The target was HPr, the small phosphocarrier protein of the bacterial sugar phosphotransferase system, here from the Terrabacteria group. The site lay along its C-terminal helix and the neighboring N-terminal strand and loop.

Target sequence: MLSQEVVIRNRSGLHARPAACFVEEAKRFQCDLSIDLEGRKGNCKSVISLLKLGINAGATVRIEAAGCDEEAALSGLIAVLNRLTANEGES

Starting binder, a nanobody (VHH): QVQLQESGGGLVQPGGSLRLSCAASGFRFSLYSMSWVRQAPGEGREWVSGIDVGGGRTDYADSVKGRFTIARDNVKNTLYLLMDSLKSDDTAVYYCAKDENNVLVRGEGSRYSWGQGTQVTVSS

Folding the sequences together gives this model.
């Protein structure tokens, strides 16, 4: 199991299309992927789960990956977050 | 403990090329954005180039665009800087830098963990 703390920097946060992009990347991996916002956990592979968390720009989240491809999954999710920031700018 | 070891510097003539390498250990290299930063004599540190965790996004200072190429090998835990068309203004110590905030942003300050540096001298 690997865990990484990440600050959400894209202007929209993980809502709407950014959430879909994040989930689409998460679904590429075999491992279990969860995201924690202030003690509330969501499933990285579920758009509904992410939307219920309400992850806004500036939020600090902890992404946990458990499985055979856990390192690749964290790397891929962080890359999506960085790409969202590059495309939308920072809040 | 984070360890970053730069190599590949040296003396080169104007118009020449060098490839810098940075061996990384003590952290999960594949999970961090990485940068090259340089410091000329009597100057502050200048961000040169950065590369995202997946290697799909890169950025360069205007002074080196078109001449330098940043790359990473996440299997070998190695960061590279390919420098072409070198100029006397490129003379500096080049540092490999781990982005502790894990963003690809032109940067400075305590956000980076640094290597020891490798000297690049472009003579004449």
């Amino acid at each position: 199991m690997l865990s990484q703390e990440v600050v959400i920097r894209n202007r929209s946060g993980l809502h709407a299309r950014p959430a879909a992009c994040f989930v689409e990347e998460a679904k590429r991996f075999q491992c279990d992927l969860s995201i924690d916002l202030e003690g509330r956990k969501g499933n990285c592979k579920s758009v509904i789960s992410l939307l219920k968390l309400g992850i806004n720009a500036g939020a600090t989240v902890r992404i946990e990956a458990a499985g055979c491809d856990e390192e690749a999954a964290l790397s891929g999710l962080i890359a999506v977050l960085n790409r969202l920031t590059a495309n939308e700018g920072e809040s | 403990q984070v360890q970053l070891q730069e190599s590949g510097g040296g003396l080169v003539q104007p118009g020449g090329s060098l490839r810098l390498s940075c061996a990384a250990s003590g952290f999960r290299f594949s999970l961090y954005s990485m940068s090259w930063v340089r410091q000329a004599p009597g100057e502050g540190r200048e961000w040169v180039s950065g590369i995202d965790v997946g290697g799909g996004r890169t950025d360069y200072a205007d002074s080196v665009k078109g001449r330098f190429t940043i790359a990473r090998d996440n299997v070998k835990n190695t960061l590279y800087l390919l420098m072409d068309s070198l100029k006397s203004d490129d003379t500096a110590v080049y540092y490999c830098a781990k982005d502790e905030n894990n963003v690809l942003v032109r940067g400075e300050g305590s956000r980076y963990s640094w290597g020891q540096g490798t000297q690049v001298t472009v003579s004449s």

All structures and effects on binding were computed, and none was measured. Numbering ran sequentially along each chain rather than by an antibody scheme.

In the starting model, the binder's CDR1 met target L2, E71, L74 and S75. CDR2 followed the target helix from S75 to R83, and CDR3 reached target R9. Each variant was made from, and compared with, the running best, initially this starting design.

Variant 1 was R28H+G54R. Binder R28, in CDR1, lay against target L2 and formed a salt bridge with E71, while binder G54, in CDR2, grazed target S75. The pair was predicted to impair binding. No reliable pose emerged. The shorter, mostly neutral histidine may have lost the salt bridge, or arginine may have crowded the helix.

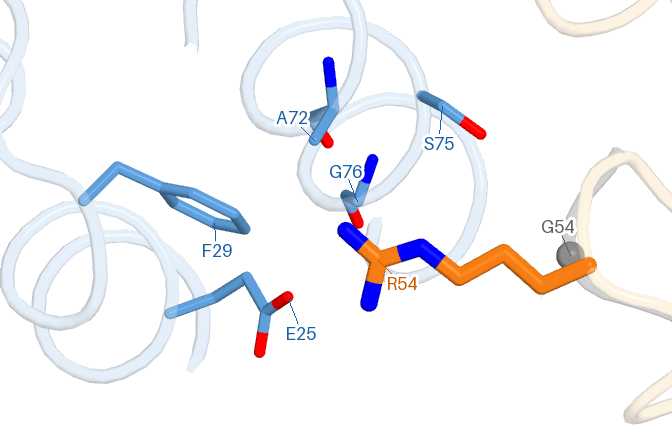
G54R, laid onto the earlier design's pose near target A72, S75 and G76, with the old residue gray, the new one orange and target residues blue. Here and below, any dashes link polar atoms that lie close in one sampled model; the text goes by what most predictions agree on, which may be fewer bonds.

Variant 2, L31K, replaced a CDR1 leucine that rested on target L74 and S75. It was predicted to bind more weakly. The binder could not be placed with confidence, plausibly because a charged amine was costly to bury beside the target's leucine.

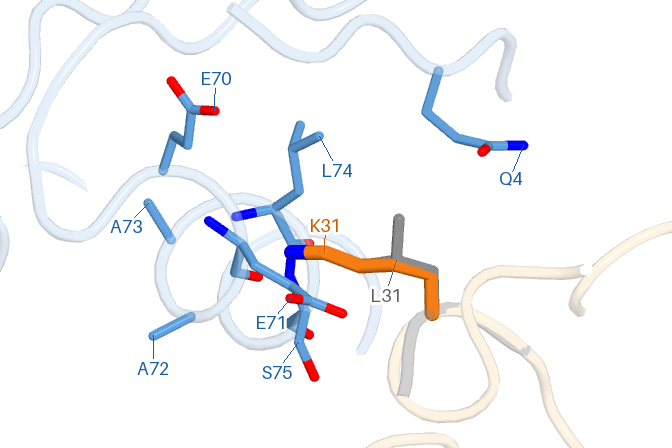
L31K, overlaid on the earlier pose near target E71, L74 and S75.

Variant 3, L31R+Y32F, changed the same leucine and its neighbor Y32, which brushed target Q4. Weaker binding was predicted, and the pose was uncertain. A charge beside target L74 was again a possible cause, though the loss of the tyrosine hydroxyl could also have contributed.

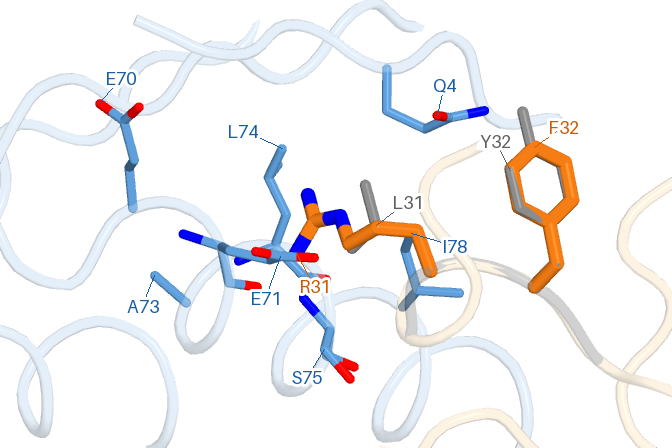
L31R+Y32F, overlaid on the earlier pose near target Q4, L74, S75 and I78.

In variant 4, V53N altered a CDR2 valine seated against target S75, I78 and A79. This edit was predicted to impair binding and gave no dependable pose. Asparagine's polar amide probably suited the nonpolar patch of I78 and A79 less well than valine's methyl groups.

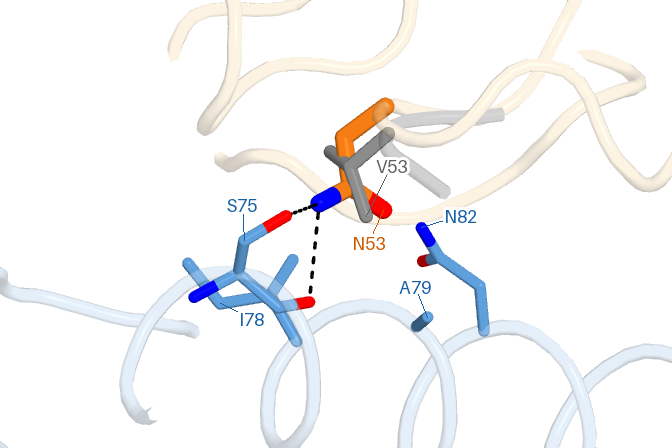
V53N beside target S75, I78, A79 and N82.

Variant 5, G54L, added a side chain where the binder's glycine had only skimmed target S75. Predicted binding was about the same, so the starting design remained the running best. L54 met target A79 and binder L31 gained contact with target I78, but binder D52 lost its hydrogen bond and packing with target N82. The gains and losses may have cancelled.

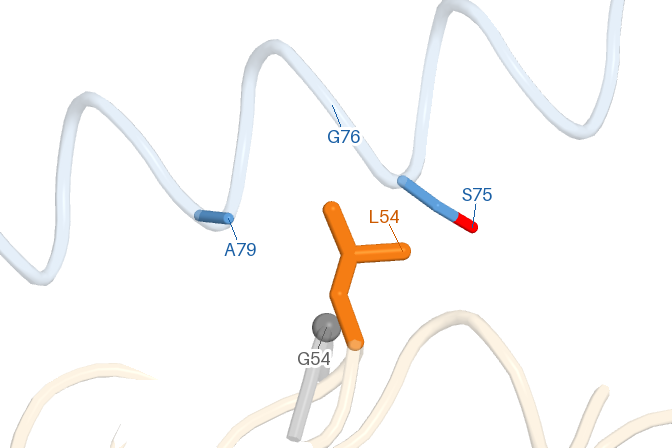
G54L beside target S75, G76 and A79.

Variant 6, R28N+R57W, replaced the arginine on target L2 and E71 and a CDR2 arginine lying against target R83. The prediction was for weaker binding, with no trustworthy pose. Loss of the salt bridge and the bulk of tryptophan were both possible causes.

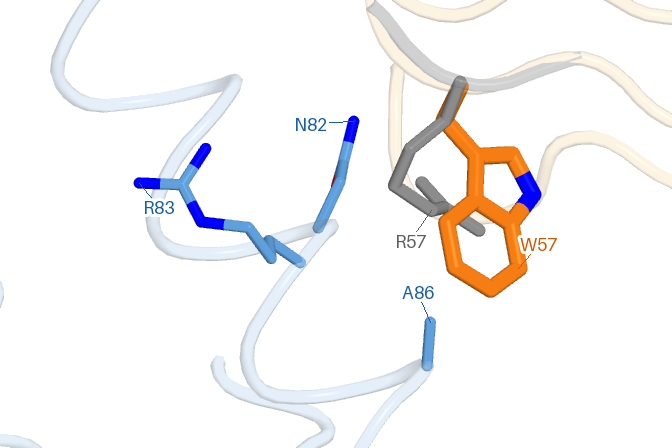
R57W, overlaid on the earlier pose near target N82, R83 and A86.

Variant 7 carried Y32L, at the CDR1 tyrosine that lightly touched target Q4. It was predicted to bind more weakly, and its placement was unresolved. So slight a contact did not explain the result; the ring may have supported the binder's own loops.

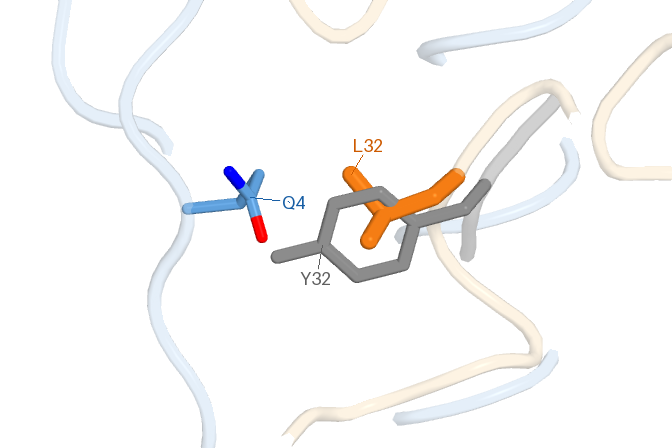
Y32L beside target Q4.

Variant 8, L31Y+R57Y, put tyrosines in place of the leucine on target L74 and S75 and the arginine on target R83. Together they were predicted to impair binding. No convincing pose was found. Either ring could have fitted poorly against the helix.

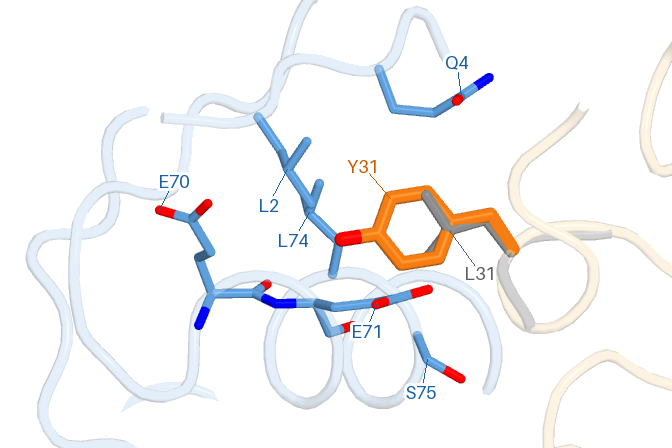
L31Y, overlaid on the earlier pose near target L2, Q4, L74 and S75.

Variant 9 was Y32S+D52L. Binder Y32 grazed target Q4, and D52, in CDR2, packed against and hydrogen-bonded to target N82. Binding was predicted to weaken, and the pose was unreliable. Leucine's side chain could not supply that hydrogen bond and serine lacked the ring, so either edit might have been responsible.

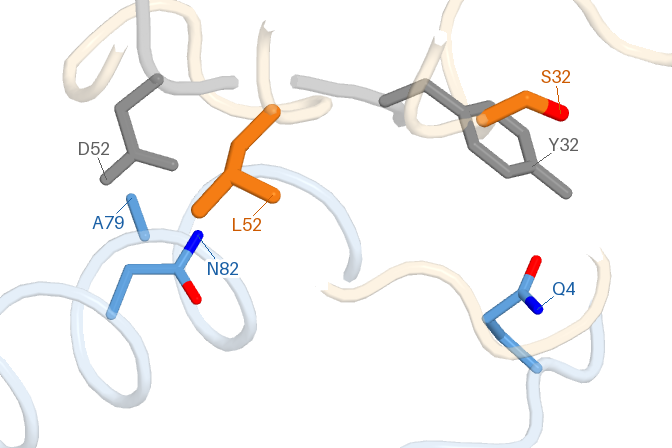
Y32S+D52L with target Q4, A79 and N82.

Variant 10, G54L+V103Q, changed the glycine near target S75 and a CDR3 valine resting on target R9. It was predicted to bind more tightly and became the running best. L54 packed against target S75 and A79, while Q103 kept the packing on R9 and added a hydrogen bond to it. Since G54L alone had been neutral, V103Q appeared to make the difference, at least alongside L54. Its amide could accept a hydrogen bond from arginine, which valine's side chain could not.

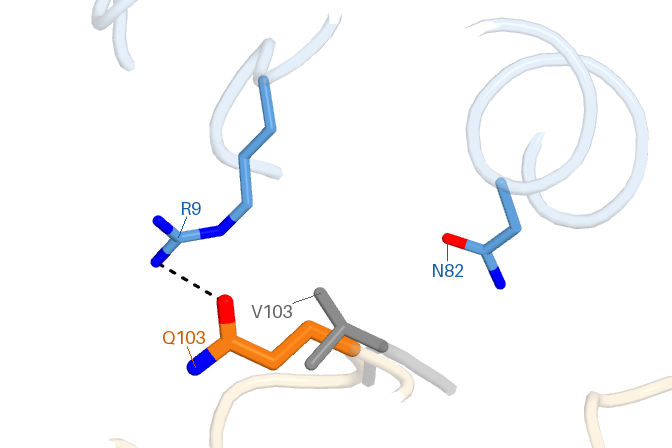
V103Q with target R9 and N82.

Variant 11 added R57I to G54L+V103Q, replacing the binder arginine that lay against target R83. The edit was predicted to improve binding greatly and was carried forward. I57 packed against target N82, and binder S30 gained a hydrogen bond to target S75. Removing a positive charge beside R83 probably relieved repulsion, and the compact side chain may have let the binder settle better along the helix.

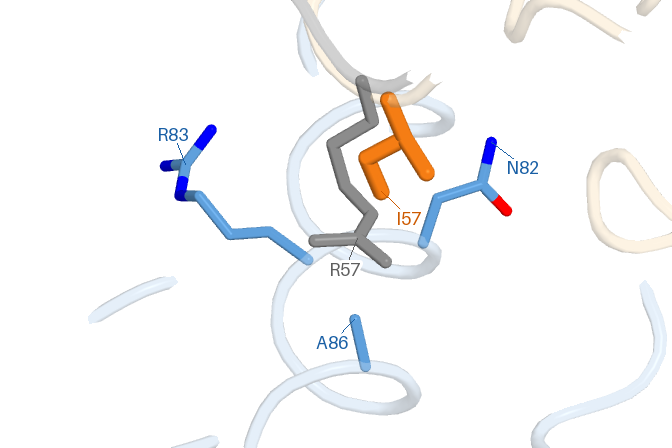
R57I beside target N82, R83 and A86.

Variant 12, D52Q, changed an aspartate that, in the new running best, made only glancing contact with target A79 and N82. Much weaker binding was predicted, with no reliable pose. Those faint contacts did not account for the loss. Aspartate may have shaped CDR2 or complemented the charge of nearby target R83.

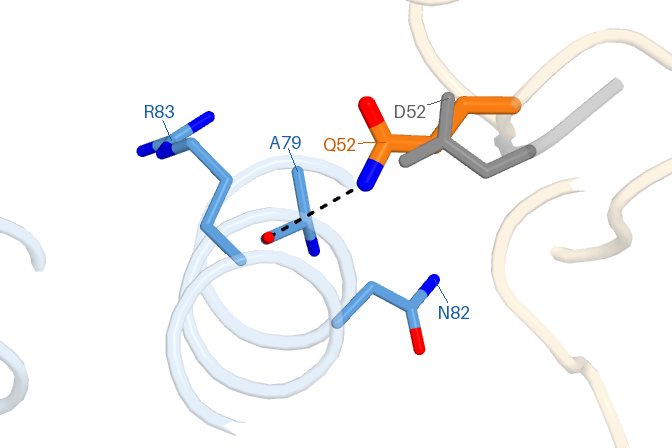
D52Q beside target A79, N82 and R83.

In variant 13, N102G removed a CDR3 side chain that skimmed target Q4 and I78. Predicted binding was essentially unchanged, and the edit was not kept. Glycine skimmed the same residues, and binder Q103 picked up contact with target V7. The asparagine side chain seemed to contribute little.

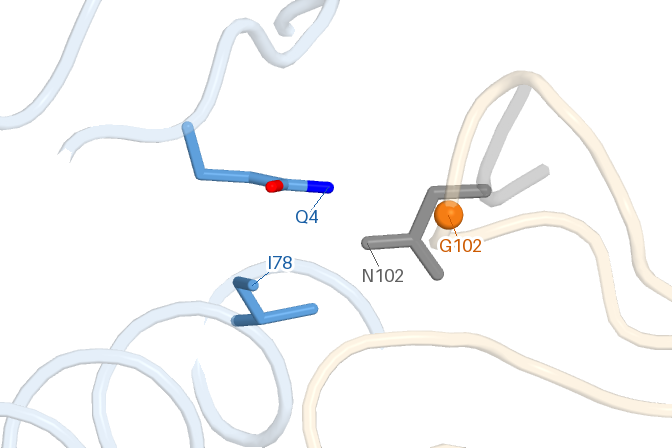
N102G near target Q4 and I78.

Variant 14, L54G+I57Y, replaced the leucine on target S75 and A79 and the isoleucine on target N82. It was predicted to bind far more weakly and could not be positioned confidently. Giving up both aliphatic side chains probably loosened CDR2's fit, though the share of each edit was unknown.

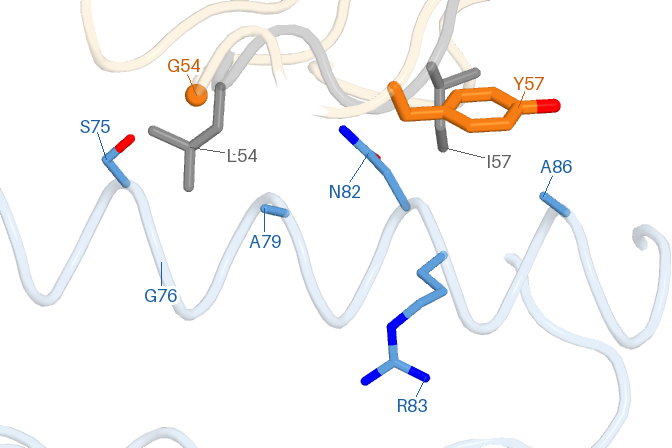
L54G+I57Y along target S75, A79, N82, R83 and A86.

Variant 15 was R28L+L54E. Binder R28 touched target L2 and paired with E71, and binder L54 covered target S75 and A79. The edits were predicted to impair binding severely. L28 still touched L2, but the salt bridge was gone. E54 kept its packing and hydrogen-bonded to target S75 and the G76 backbone, while binder S30 lost its side-chain hydrogen bond to S75. The new bonds apparently did not repay those losses or the cost of partly burying a carboxylate.

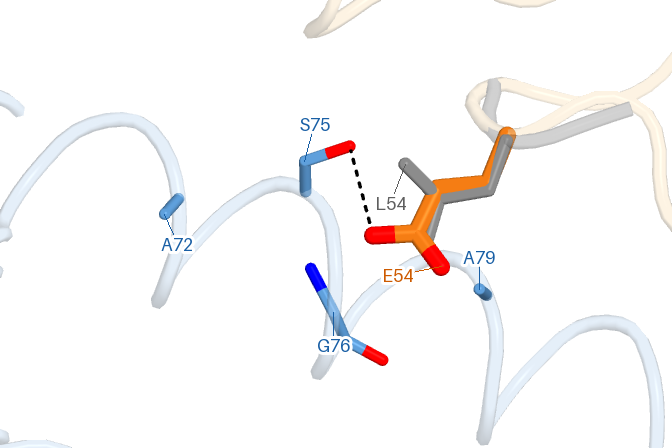
L54E beside target A72, S75, G76 and A79.

Variant 16, L54F, exchanged the leucine on target S75 and A79 for an aromatic residue. Predicted binding fell sharply, and no credible pose emerged. Because leucine had been accommodated here, the rigid ring was probably too bulky or the wrong shape to sit so near the helix.

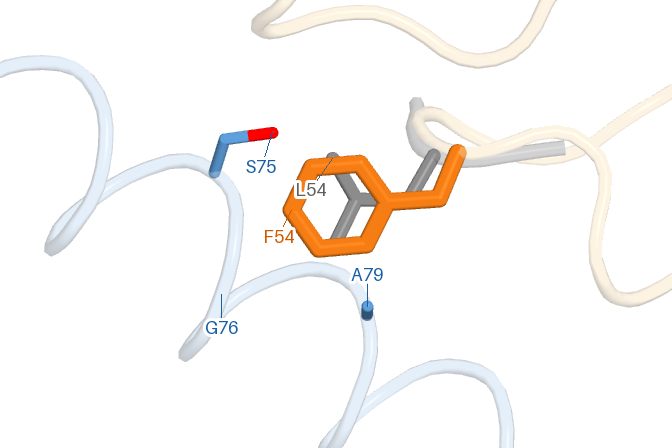
L54F beside target S75, G76 and A79.

Variant 17, I57Y+Q103V, changed the isoleucine on target N82 and the glutamine that by then only brushed target R9. It was predicted to bind much more weakly. Y57 lay against target A86, and V103 against target V7 and R9. Binder D52 regained packing on N82 and binder N101 formed a backbone hydrogen bond with V7, but binder S30 lost its side-chain bond to target S75. The added contacts did not explain the outcome; undoing the earlier gains at 57 and 103 may have outweighed them.

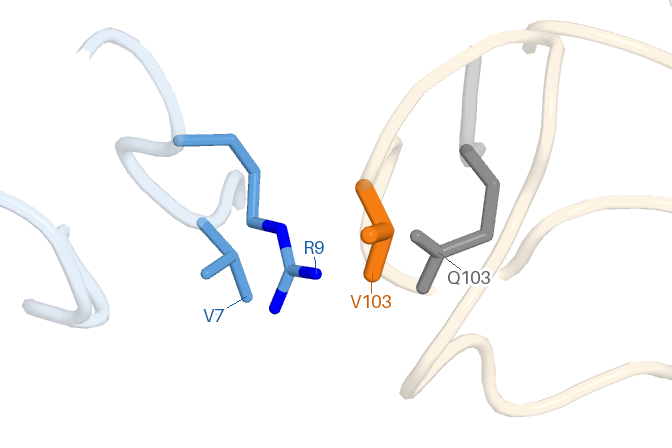
Q103V beside target V7 and R9.

Variant 18 was S30I+N102F. Binder S30, in CDR1, hydrogen-bonded to target E71 and S75, and binder N102 grazed target Q4 and I78. The pair was predicted to impair binding. I30 packed against E71 and S75 and kept a backbone hydrogen bond to S75, while F102 rested on Q4. Loss of the serine hydroxyl's bonds was a likely cause, though neither edit was tested alone.

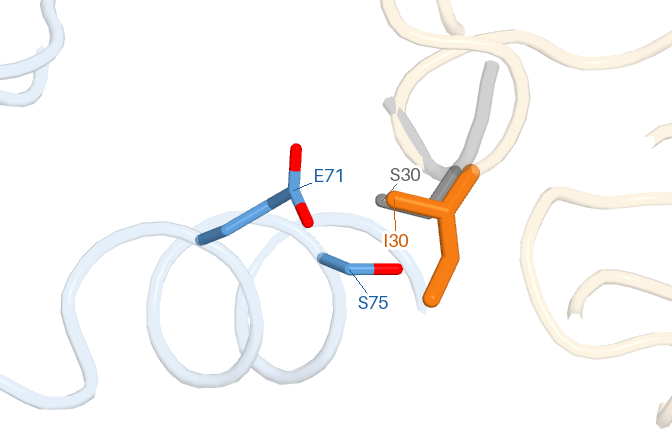
S30I beside target E71 and S75.

The best design overall was variant 11, G54L+R57I+V103Q. It was predicted to bind far more tightly than the starting design, with moderate confidence in its modelled interface.

Final sequence: QVQLQESGGGLVQPGGSLRLSCAASGFRFSLYSMSWVRQAPGEGREWVSGIDVLGGITDYADSVKGRFTIARDNVKNTLYLLMDSLKSDDTAVYYCAKDENNQLVRGEGSRYSWGQGTQVTVSS

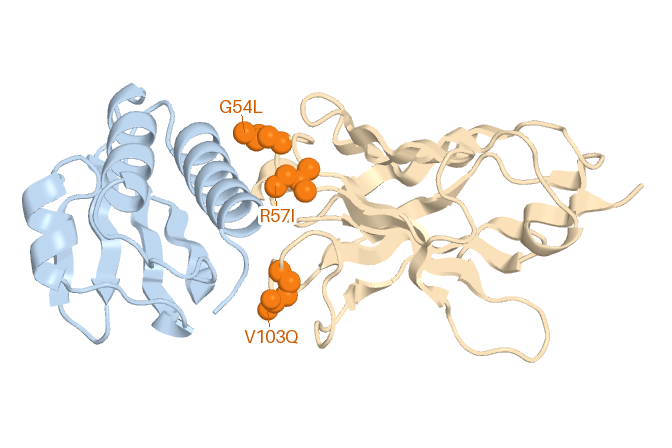
The whole final complex, with the target pale blue, the binder pale orange and the side chains that differ from the start as orange spheres.

The predictions favored a binder that followed the target helix with polar contacts at one end and aliphatic side chains along its length. In CDR1, this meant arginine at 28 for target L2 and E71, serine at 30 for hydrogen bonds to E71 and S75, and leucine at 31 against L74, although positions 28 and 30 were only edited in combinations. In CDR2, it meant valine at 53 on target I78 and A79, leucine at 54 on S75 and A79 and, most clearly, isoleucine rather than arginine at 57, on N82 and beside R83. In CDR3, glutamine was preferred at 103 near target R9, though its hydrogen bond did not persist, and binder L104 packed against target N82. Binder Y32 and D52 were best retained despite their light contacts. The predictions disfavored positive charge at 31, a polar amide at 53 and an aromatic ring at 54, as well as every combination that placed an aromatic ring at 57.